Biochemist: The target is a bacterial stress-response A/B barrel domain-containing protein, and the binder is a nanobody.

Target sequence: MINHVVLFKLKDYPAEEKTEVIAELKAMLLGLKDKIAELKHIEVGENYELDSKSYDLALISHFESVEDLDVYRVHPEHLKVVKRVGETTEARAAVDFNF

Starting nanobody: QVQLVESGGGLVQTGGSLRLSCAASGRTSSLPAMGWFRQAPGKEREFVSSIVLSVGTTFYANSVKGRFTISRDNAKNTVYLQMNSLKAEDTAVYYCAAGSRPHDFYDEVEDYDYWGQGTQVTVSS

Computed backbone of the complex, before any changes:
């Protein structure tokens, strides 16, 4: 299987707005499970860190193959999330690995 | 294996419009995405707009949202950038880009494998 792991760092928002953006992104990501058959497992974690050095969100997602991950990457429902991520984040990092 | 040719650049006054075209040739079947980047002198190449060719989903940099529109003609393997309400800060060389595979995002230089030679856009007052 493929583990698709992505970290997100949000743009600089006032604290109340940042909390709302995090909740929005988390809900959008978790909602993909019901919309994309190739997405076999999804977890979204929020940073509990008191220090500003950490990223804000982590995505953990599972796919049966690289081909299924590529279907996800161009899936219309996923692309809605990609659009909102592009508007709200300043940095992203990813690693894909077999397990 | 993919060649990209931009056209439509030129000199235009502030508030004016231009339409850029990018024609793809070579092994163009199943290209997932195409986009536009720009580079002003002394600056890094920055994202302008992109489109996922199979589904037509579009992305825009905040600085051009509402003024620029990307569109596609898949039969001609061509994408267009309609640039309206042009400003002096839009002055740059505009580059067409194409990706060879699906990516996690479509707004970074690293998401694209093929690049055109660029077309100059100059906005004067």
């Amino acid at each position: 299987m493929i583990n698709h792991v992505v970290l997100f760092k949000l743009k600089d928002y006032p604290a109340e707005e940042k909390t709302e953006v995090i909740a929005e992104l988390k809900a959008m990501l978790l909602g993909l499970k019901d919309k994309i058959a190739e997405l076999k497992h999804i977890e979204v974690g929020e940073n509990y860190e008191l220090d500003s050095k950490s990223y804000d969100l982590a995505l953990i997602s599972h796919f049966e193959s690289v081909e299924d991950l590529d279907v996800y990457r161009v899936h219309p429902e996923h692309l809605k999330v990609v659009k909102r991520v592009g508007e709200t984040t300043e940095a992203r990092a990813a690693v894909d690995f077999n397990f | 294996q993919v060649q990209l040719v931009e056209s439509g650049g030129g000199l235009v006054q502030t508030g004016g419009s231009l339409r850029l075209s990018c024609a793809a040739s070579g092994r163009t079947s199943s290209l997932p995405a195409m986009g536009w980047f720009r580079q002003a002198p002394g600056k890094e190449r920055e994202f302008v707009s992109s489109i996922v060719l199979s589904v037509g989903t579009t992305f825009y940099a905040n600085s051009v949202k509402g003024r620029f529109t990307i569109s596609r003609d898949n039969a001609k393997n061509t994408v267009y950038l309609q640039m309206n309400s042009l400003k002096a800060e839009d002055t740059a060389v505009y580059y067409c880009a194409a990706g060879s595979r699906p990516h996690d995002f479509y707004d970074e230089v690293e998401d694209y494998d093929y690049w055109g030679q660029g077309t100059q856009v100059t906005v004067s007052s």

How does the nanobody sit?

Structural biologist: Its CDR2 loop lies against target helix residues V74, P76, L79, V82 and K83. CDR3 covers the target's D70, R73 and V85 and forms salt bridges to R73 and R92, while framework K65 pairs with target E87. Numbering runs sequentially along each chain, without an antibody scheme. All structures and outcomes here are predictions, and experiments could disagree. The best design so far serves as each variant's template.

Biochemist: Binder H103, in CDR3, only grazes target R73. If H103R were the only difference, would binding stay the same?

Structural biologist: No, predicted binding increases, and this becomes the template. The arginine also just grazes R73, and binder D104 now lies near the like-charged target D96, so the contacts don't explain the gain.

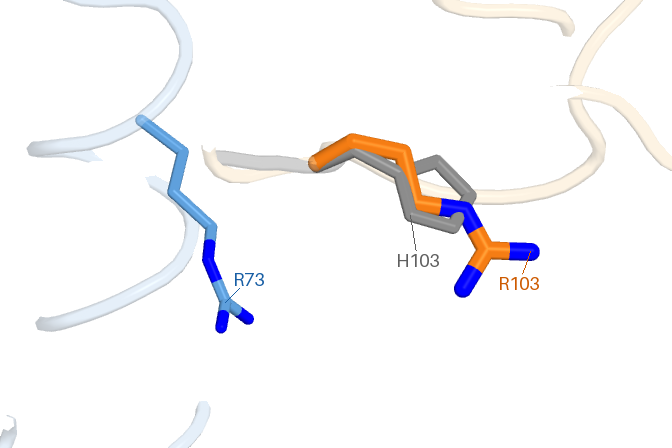
H103R beside target R73, with the old side chain gray, the new one orange and the target blue. Only one of the repeated predictions is pictured each time, with dashes for its possible hydrogen bonds; the discussion ignores those that don't recur across predictions.

Biochemist: In CDR2, T57 rests on target L79 and T58's backbone hydrogen-bonds to K83. In CDR3, P102 meets target D70, R73 and V74, and F105 meets V6, F8, V85 and R92. Which way does T57L+T58W+P102E+F105W move binding?

Structural biologist: Sharply downward in the prediction. No reliable pose emerges, and the blame can't be divided among the mutations.

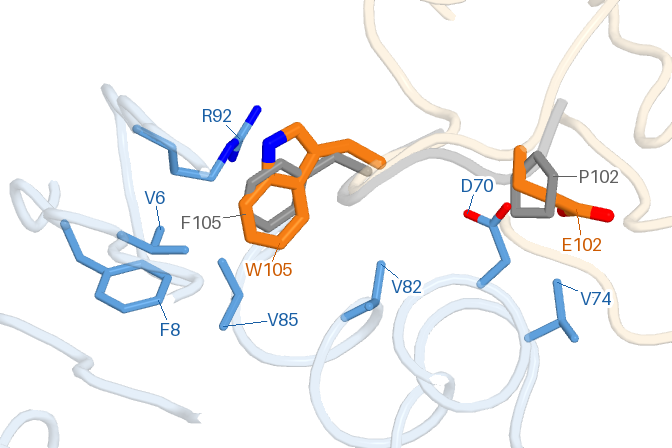
F105W and P102E with target V6, F8, D70, V74, V85 and R92.

Biochemist: Binder D104 forms a salt bridge with target R73, which P102 also touches. How is binding affected by P102T+D104G?

Structural biologist: Very negatively, according to the model, which can't place this variant with confidence. Losing a rigid proline and a charge pair together may loosen CDR3.

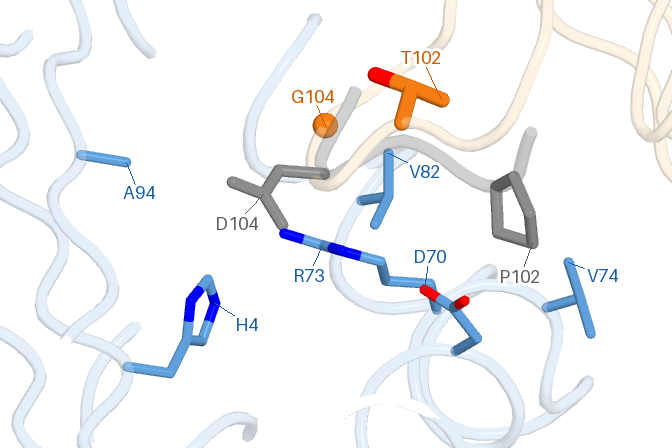
D104G and P102T, laid onto the template's pose, with target H4, D70, R73 and V74.

Biochemist: Binder T57 leans on target L79, while G56 in CDR2 and G99 and S100 in CDR3 make no lasting contact. Would G56D+T57V+G99M+S100T strengthen the grip?

Structural biologist: Yes, predicted binding strengthens, and all four join the template. V57 still meets L79, and the others still lack steady contacts. Valine may suit that hydrophobic neighbour, or loop shape may change, but no single mutation can take the credit.

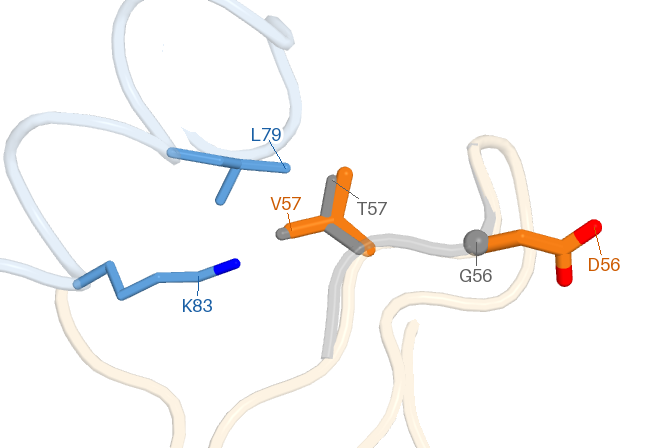
T57V and G56D with target L79 and K83.

Biochemist: Binder T58 has that backbone hydrogen bond to target K83. Is T58R worth it?

Structural biologist: Not for binding; little change is expected, so the template stays. Arginine keeps the bond, plausibly because a main-chain contact needs no particular side-chain group.

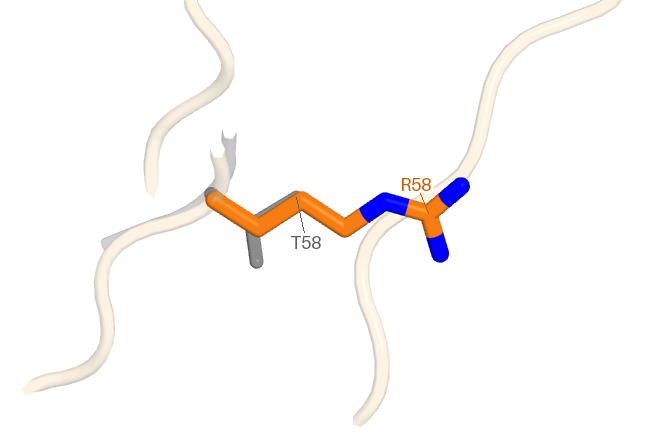
T58R, with no target residue close enough to draw.

Biochemist: F59 in CDR2 lies across target L79, V82 and K83, and binder R103 skims R73. Is the nanobody a worse binder after F59S+R103T?

Structural biologist: Yes, it is predicted to bind far worse. S59 retains only a faint touch on K83, T103 still skims R73, and binder D104 picks up target H4. Losing the aromatic cover over the helix seems the likelier cause, though it isn't isolated.

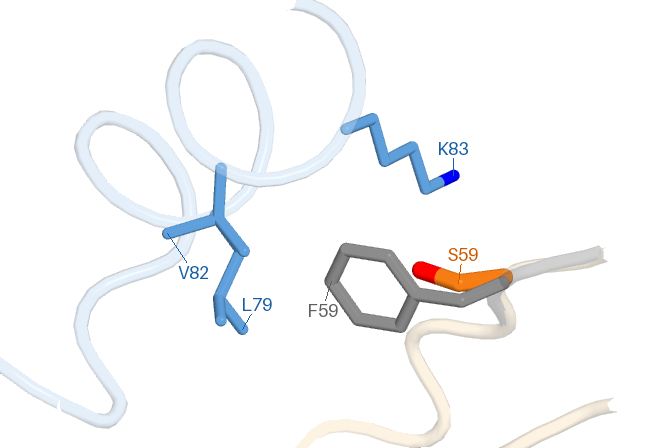
F59S with target L79, V82 and K83.

Biochemist: Binder F105 nestles among target V6, F8, V85 and R92, with R103 at the edge of R73. Would R103L+F105R leave binding unchanged?

Structural biologist: No, computed binding decreases. L103 remains marginal, and R105 keeps only R92. Binder D104 gains a salt bridge to R92, but D107 loses its own, and K65 parts from target E87. A positive charge probably suits this largely hydrophobic patch poorly.

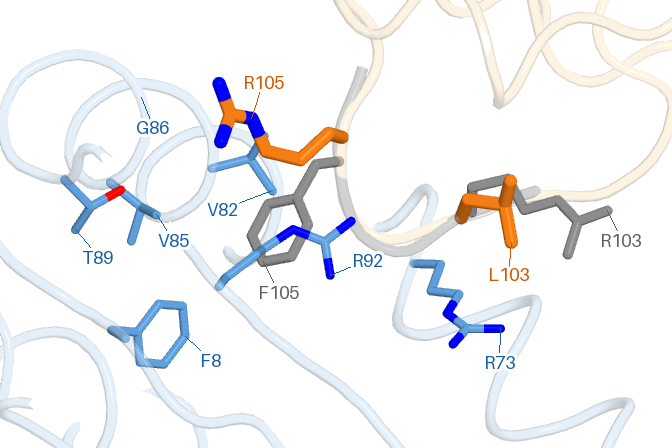
F105R and R103L with target F8, R73, V85 and R92.

Biochemist: With binder T58 bonded to target K83 and R103 brushing R73, in which direction does T58I+R103Y take binding?

Structural biologist: Downward, as modelled. Y103 brushes R73 as before, but I58 loses the hydrogen bond and hardly reaches K83. That may be the cost, suggesting a side chain can disturb even a backbone contact.

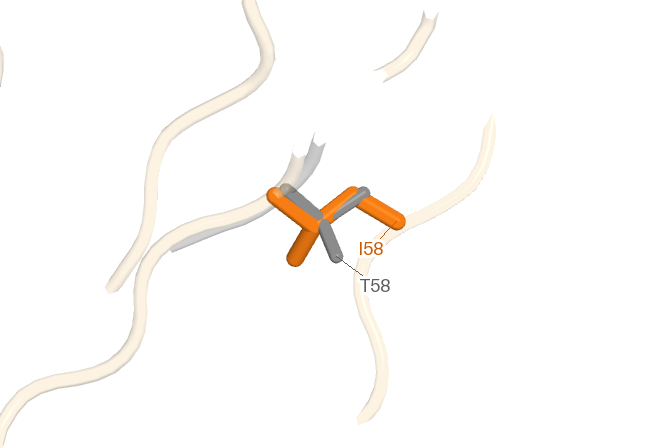
T58I, with no target residue near enough to show.

Biochemist: V52 in CDR2 sits against target V74 and L79, and D107 in CDR3 pairs with target R92. What does V52I+D107E do to binding?

Structural biologist: It harms predicted binding greatly. Both residues keep their partners, so the contacts offer no explanation. Each mutation adds just one carbon, so perhaps one site has little room to spare.

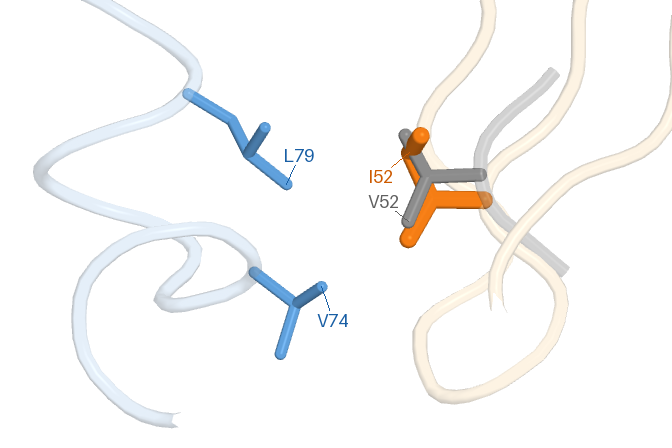
V52I with target V74 and L79.

Biochemist: Binder V57 contacts target L79. Would V57A tighten the hold?

Structural biologist: No, predicted binding stays roughly where it is, and the template keeps valine. Alanine still reaches L79, while binder R101 comes near the like-charged target R73. A small side chain appears sufficient here.

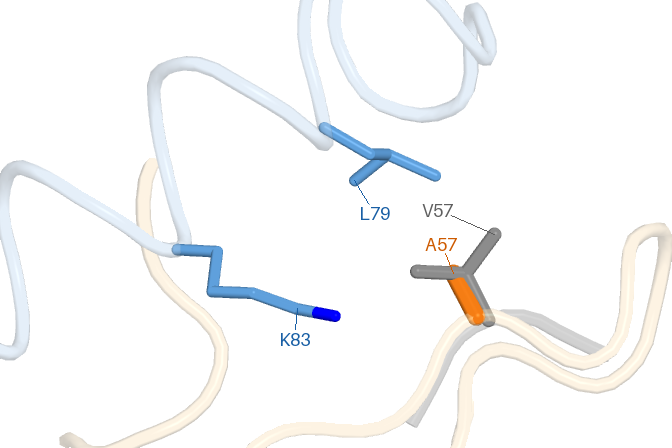
V57A with target L79 and K83.

Biochemist: V55 in CDR2 touches target P76, and binder P102 covers D70, R73 and V74. Is V55K+P102L worth making?

Structural biologist: Not for binding; no real change is predicted, and neither is kept. L102 holds proline's partners, and K55 shifts to target V74 and L79. Other contacts trade off: binder N62 gains a hydrogen bond to target E87's backbone, for instance, while Y106 loses one to R73's. Position 102 seems to tolerate another nonpolar residue.

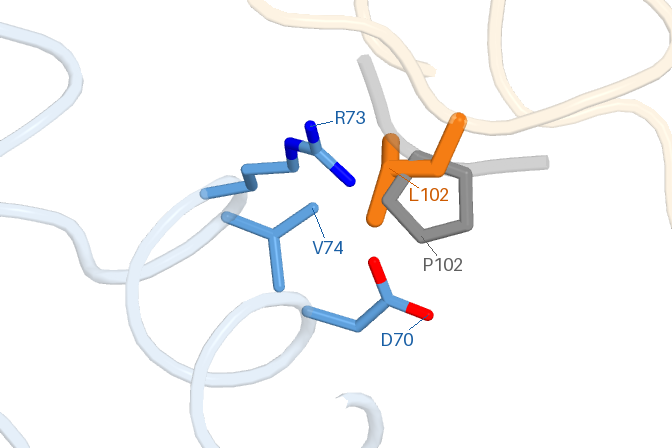
P102L with target D70, R73 and V74.

Biochemist: P32 in CDR1 has no stable contact, while Y106 in CDR3 bonds to target R73's backbone and rests on L79. Does P32V+Y106M bind worse than the template?

Structural biologist: No, it is predicted to bind better and becomes the template. V32 lightly touches target V74, M106 grazes L79 and V82, and framework N62 gains the bond to E87's backbone. Tyrosine's hydrogen bond looks dispensable, but these light contacts don't reveal which mutation helps.

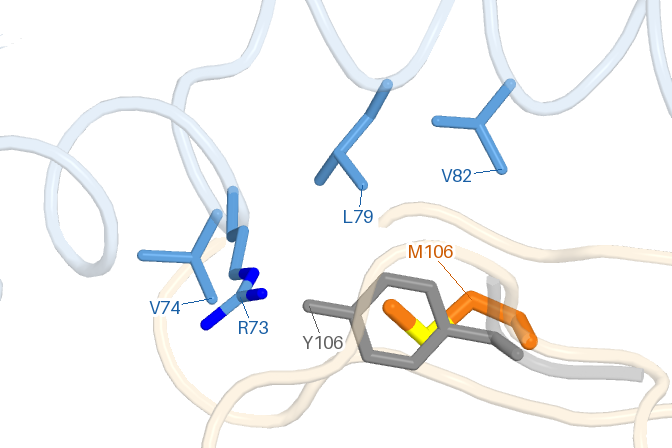
Y106M with target R73, V74, L79 and V82.

Biochemist: Binder V32, V52 and P102 all border target V74, and D104 pairs with R73. Would binding hold steady with V32Y+V52T+P102R+D104L?

Structural biologist: No, it is expected to fall steeply, and there is no trustworthy pose. Placing a positive charge near R73 while removing its acidic partner could contribute.

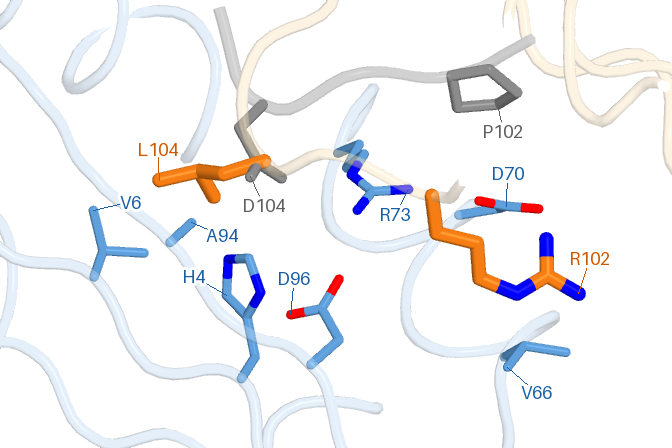
D104L and P102R with target H4, D70, R73, A94 and D96.

Biochemist: Take P102D alone, where the proline lies against target D70, R73 and V74. Which way does binding go?

Structural biologist: Far downward, by prediction. The aspartate still meets D70 and R73 but leaves V74, and binder V52 and V55 lose target V74 and P76, respectively. Repulsion from the acidic D70 probably unsettles the interface as far as CDR2.

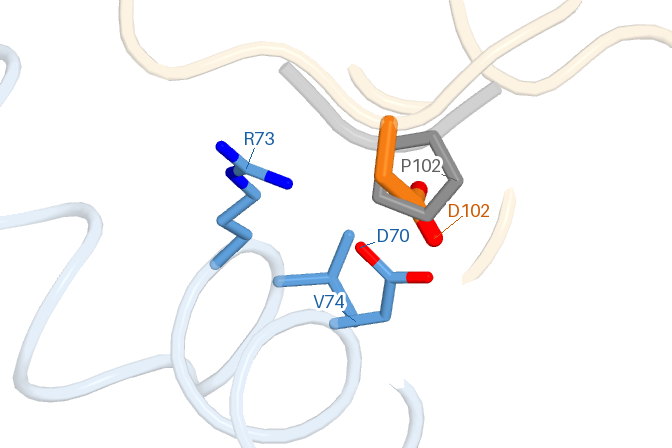
P102D with target D70, R73 and V74.

Biochemist: Binder D104 pairs with target R73 but sits near acidic D96, and F105 now contacts F8, V85 and R92. How does D104Y+F105W affect binding?

Structural biologist: Negatively, with a large predicted loss. Yet Y104 hydrogen-bonds to target H4, R73 and D96, and W105 adds V6 and V82. The lost salt bridge or the extra bulk may outweigh these gains; a busier interface need not be a better one.

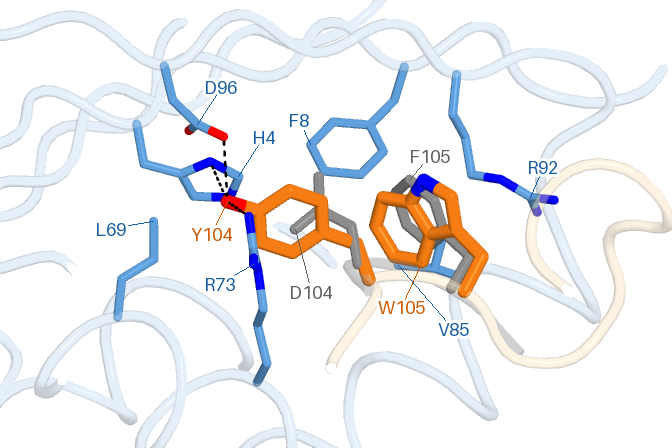
D104Y and F105W with target H4, F8, R73, V85, R92 and D96.

Biochemist: Binder D56 has no steady partner, V57 meets target L79, R103 skims R73, and M106 skims L79 and V82. Would D56G+V57T+R103K+M106Y strengthen binding?

Structural biologist: No, the modelled grip weakens. Y106 regains its bond to R73's backbone and its packing against L79, and the other positions' contacts are unchanged, leaving the loss unexplained. Three mutations restore starting residues, which fits the earlier gains without showing which matters.

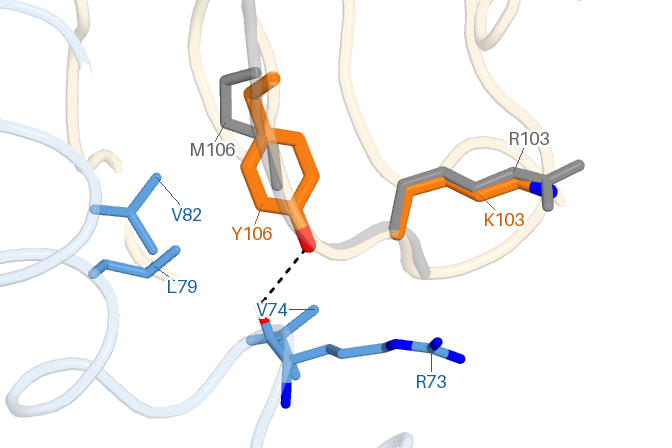
M106Y and R103K with target R73, V74, L79 and V82.

Biochemist: Binder D104 and D107 pair with target R73 and R92, flanking F105 on its hydrophobic patch and the lightly engaged M106. Is D104W+F105Y+M106L+D107F worthwhile?

Structural biologist: Probably not; binding is predicted to fall heavily. W104 lies against target H4, V6, F8 and A94, Y105 leaves F8, L106 stays marginal, and F107 meets V82 and G86. The new packing apparently can't make up for what is lost, including both salt bridges.

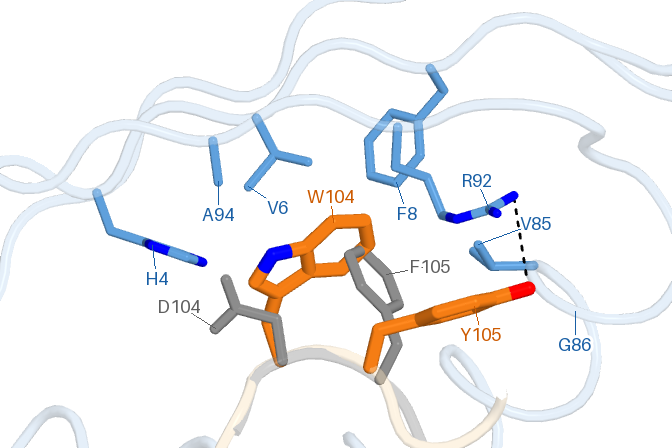
D104W and F105Y with target H4, V6, F8, V85, R92 and A94.

Biochemist: Binder F59 spans target L79, V82 and K83, and P102 spans D70, R73 and V74. Is F59L+P102S worse than the template?

Structural biologist: Yes, much worse in the prediction. L59 misses L79, and S102 hydrogen-bonds to D70 but gives up V74. Both shed a hydrophobic contact, and either could account for the drop.

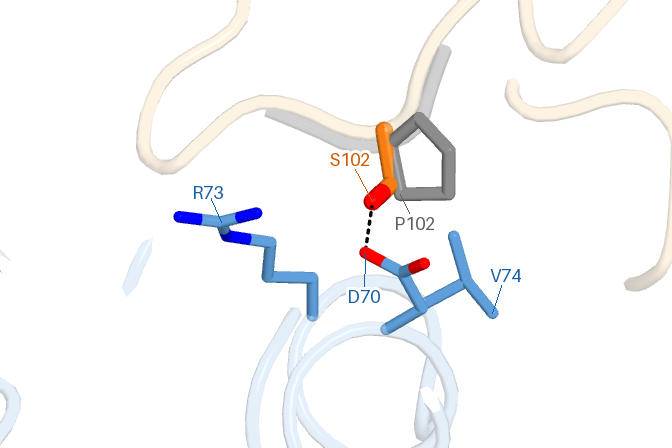
P102S with target D70, R73 and V74.

Biochemist: S54 in CDR2 just reaches target V74, and binder F105 sits on F8, V85 and R92. With only S54V+F105Y changed, would binding remain the same?

Structural biologist: No, predicted binding decreases. V54 has no lasting contact, Y105 keeps only R92, and binder N62 loses its bond to target E87. The added hydroxyl may sit poorly in that nonpolar patch.

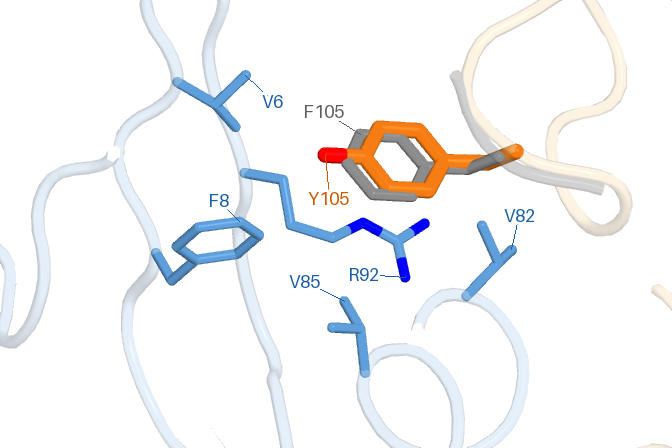
F105Y with target V6, F8, V82, V85 and R92.

Biochemist: Which design comes out best overall?

Structural biologist: The one carrying P32V+G56D+T57V+G99M+S100T+H103R+Y106M. It is predicted to bind far better than the start, with a confidently modelled interface.

Final sequence: QVQLVESGGGLVQTGGSLRLSCAASGRTSSLVAMGWFRQAPGKEREFVSSIVLSVDVTFYANSVKGRFTISRDNAKNTVYLQMNSLKAEDTAVYYCAAMTRPRDFMDEVEDYDYWGQGTQVTVSS

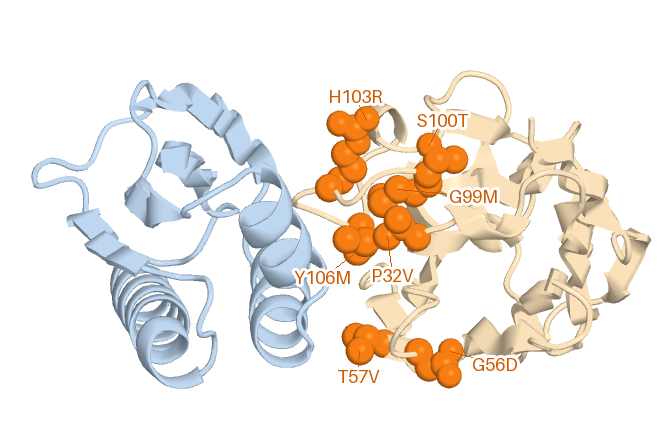
The final complex, with the target pale blue, the binder pale orange and side chains that differ from the start as orange spheres.

Biochemist: So what does this target want from a binder?

Structural biologist: The predictions favor hydrophobic cover over its helical surface: binder V52 on target V74 and L79, F59 across L79, V82 and K83, and a nonpolar residue, such as proline, at 102. They favor phenylalanine at 105 against target F8, V85 and R92. Charge pairs border this core, with binder D104 meeting target R73, D107 and E108 meeting R92, and K65 meeting E87, though E108 and K65 are never varied. Binder T58 and N62 add hydrogen bonds.

The predicted gains come from variants that leave this core intact and mostly alter its margins, with arginine at 103 the only individually demonstrated one. The predictions argue against aspartate at 102 and, less directly because the mutations come in groups, against other polar residues there, shrinking F59, replacing F105, trading the CDR3 acids for bulk, or enlarging V52 and D107 together.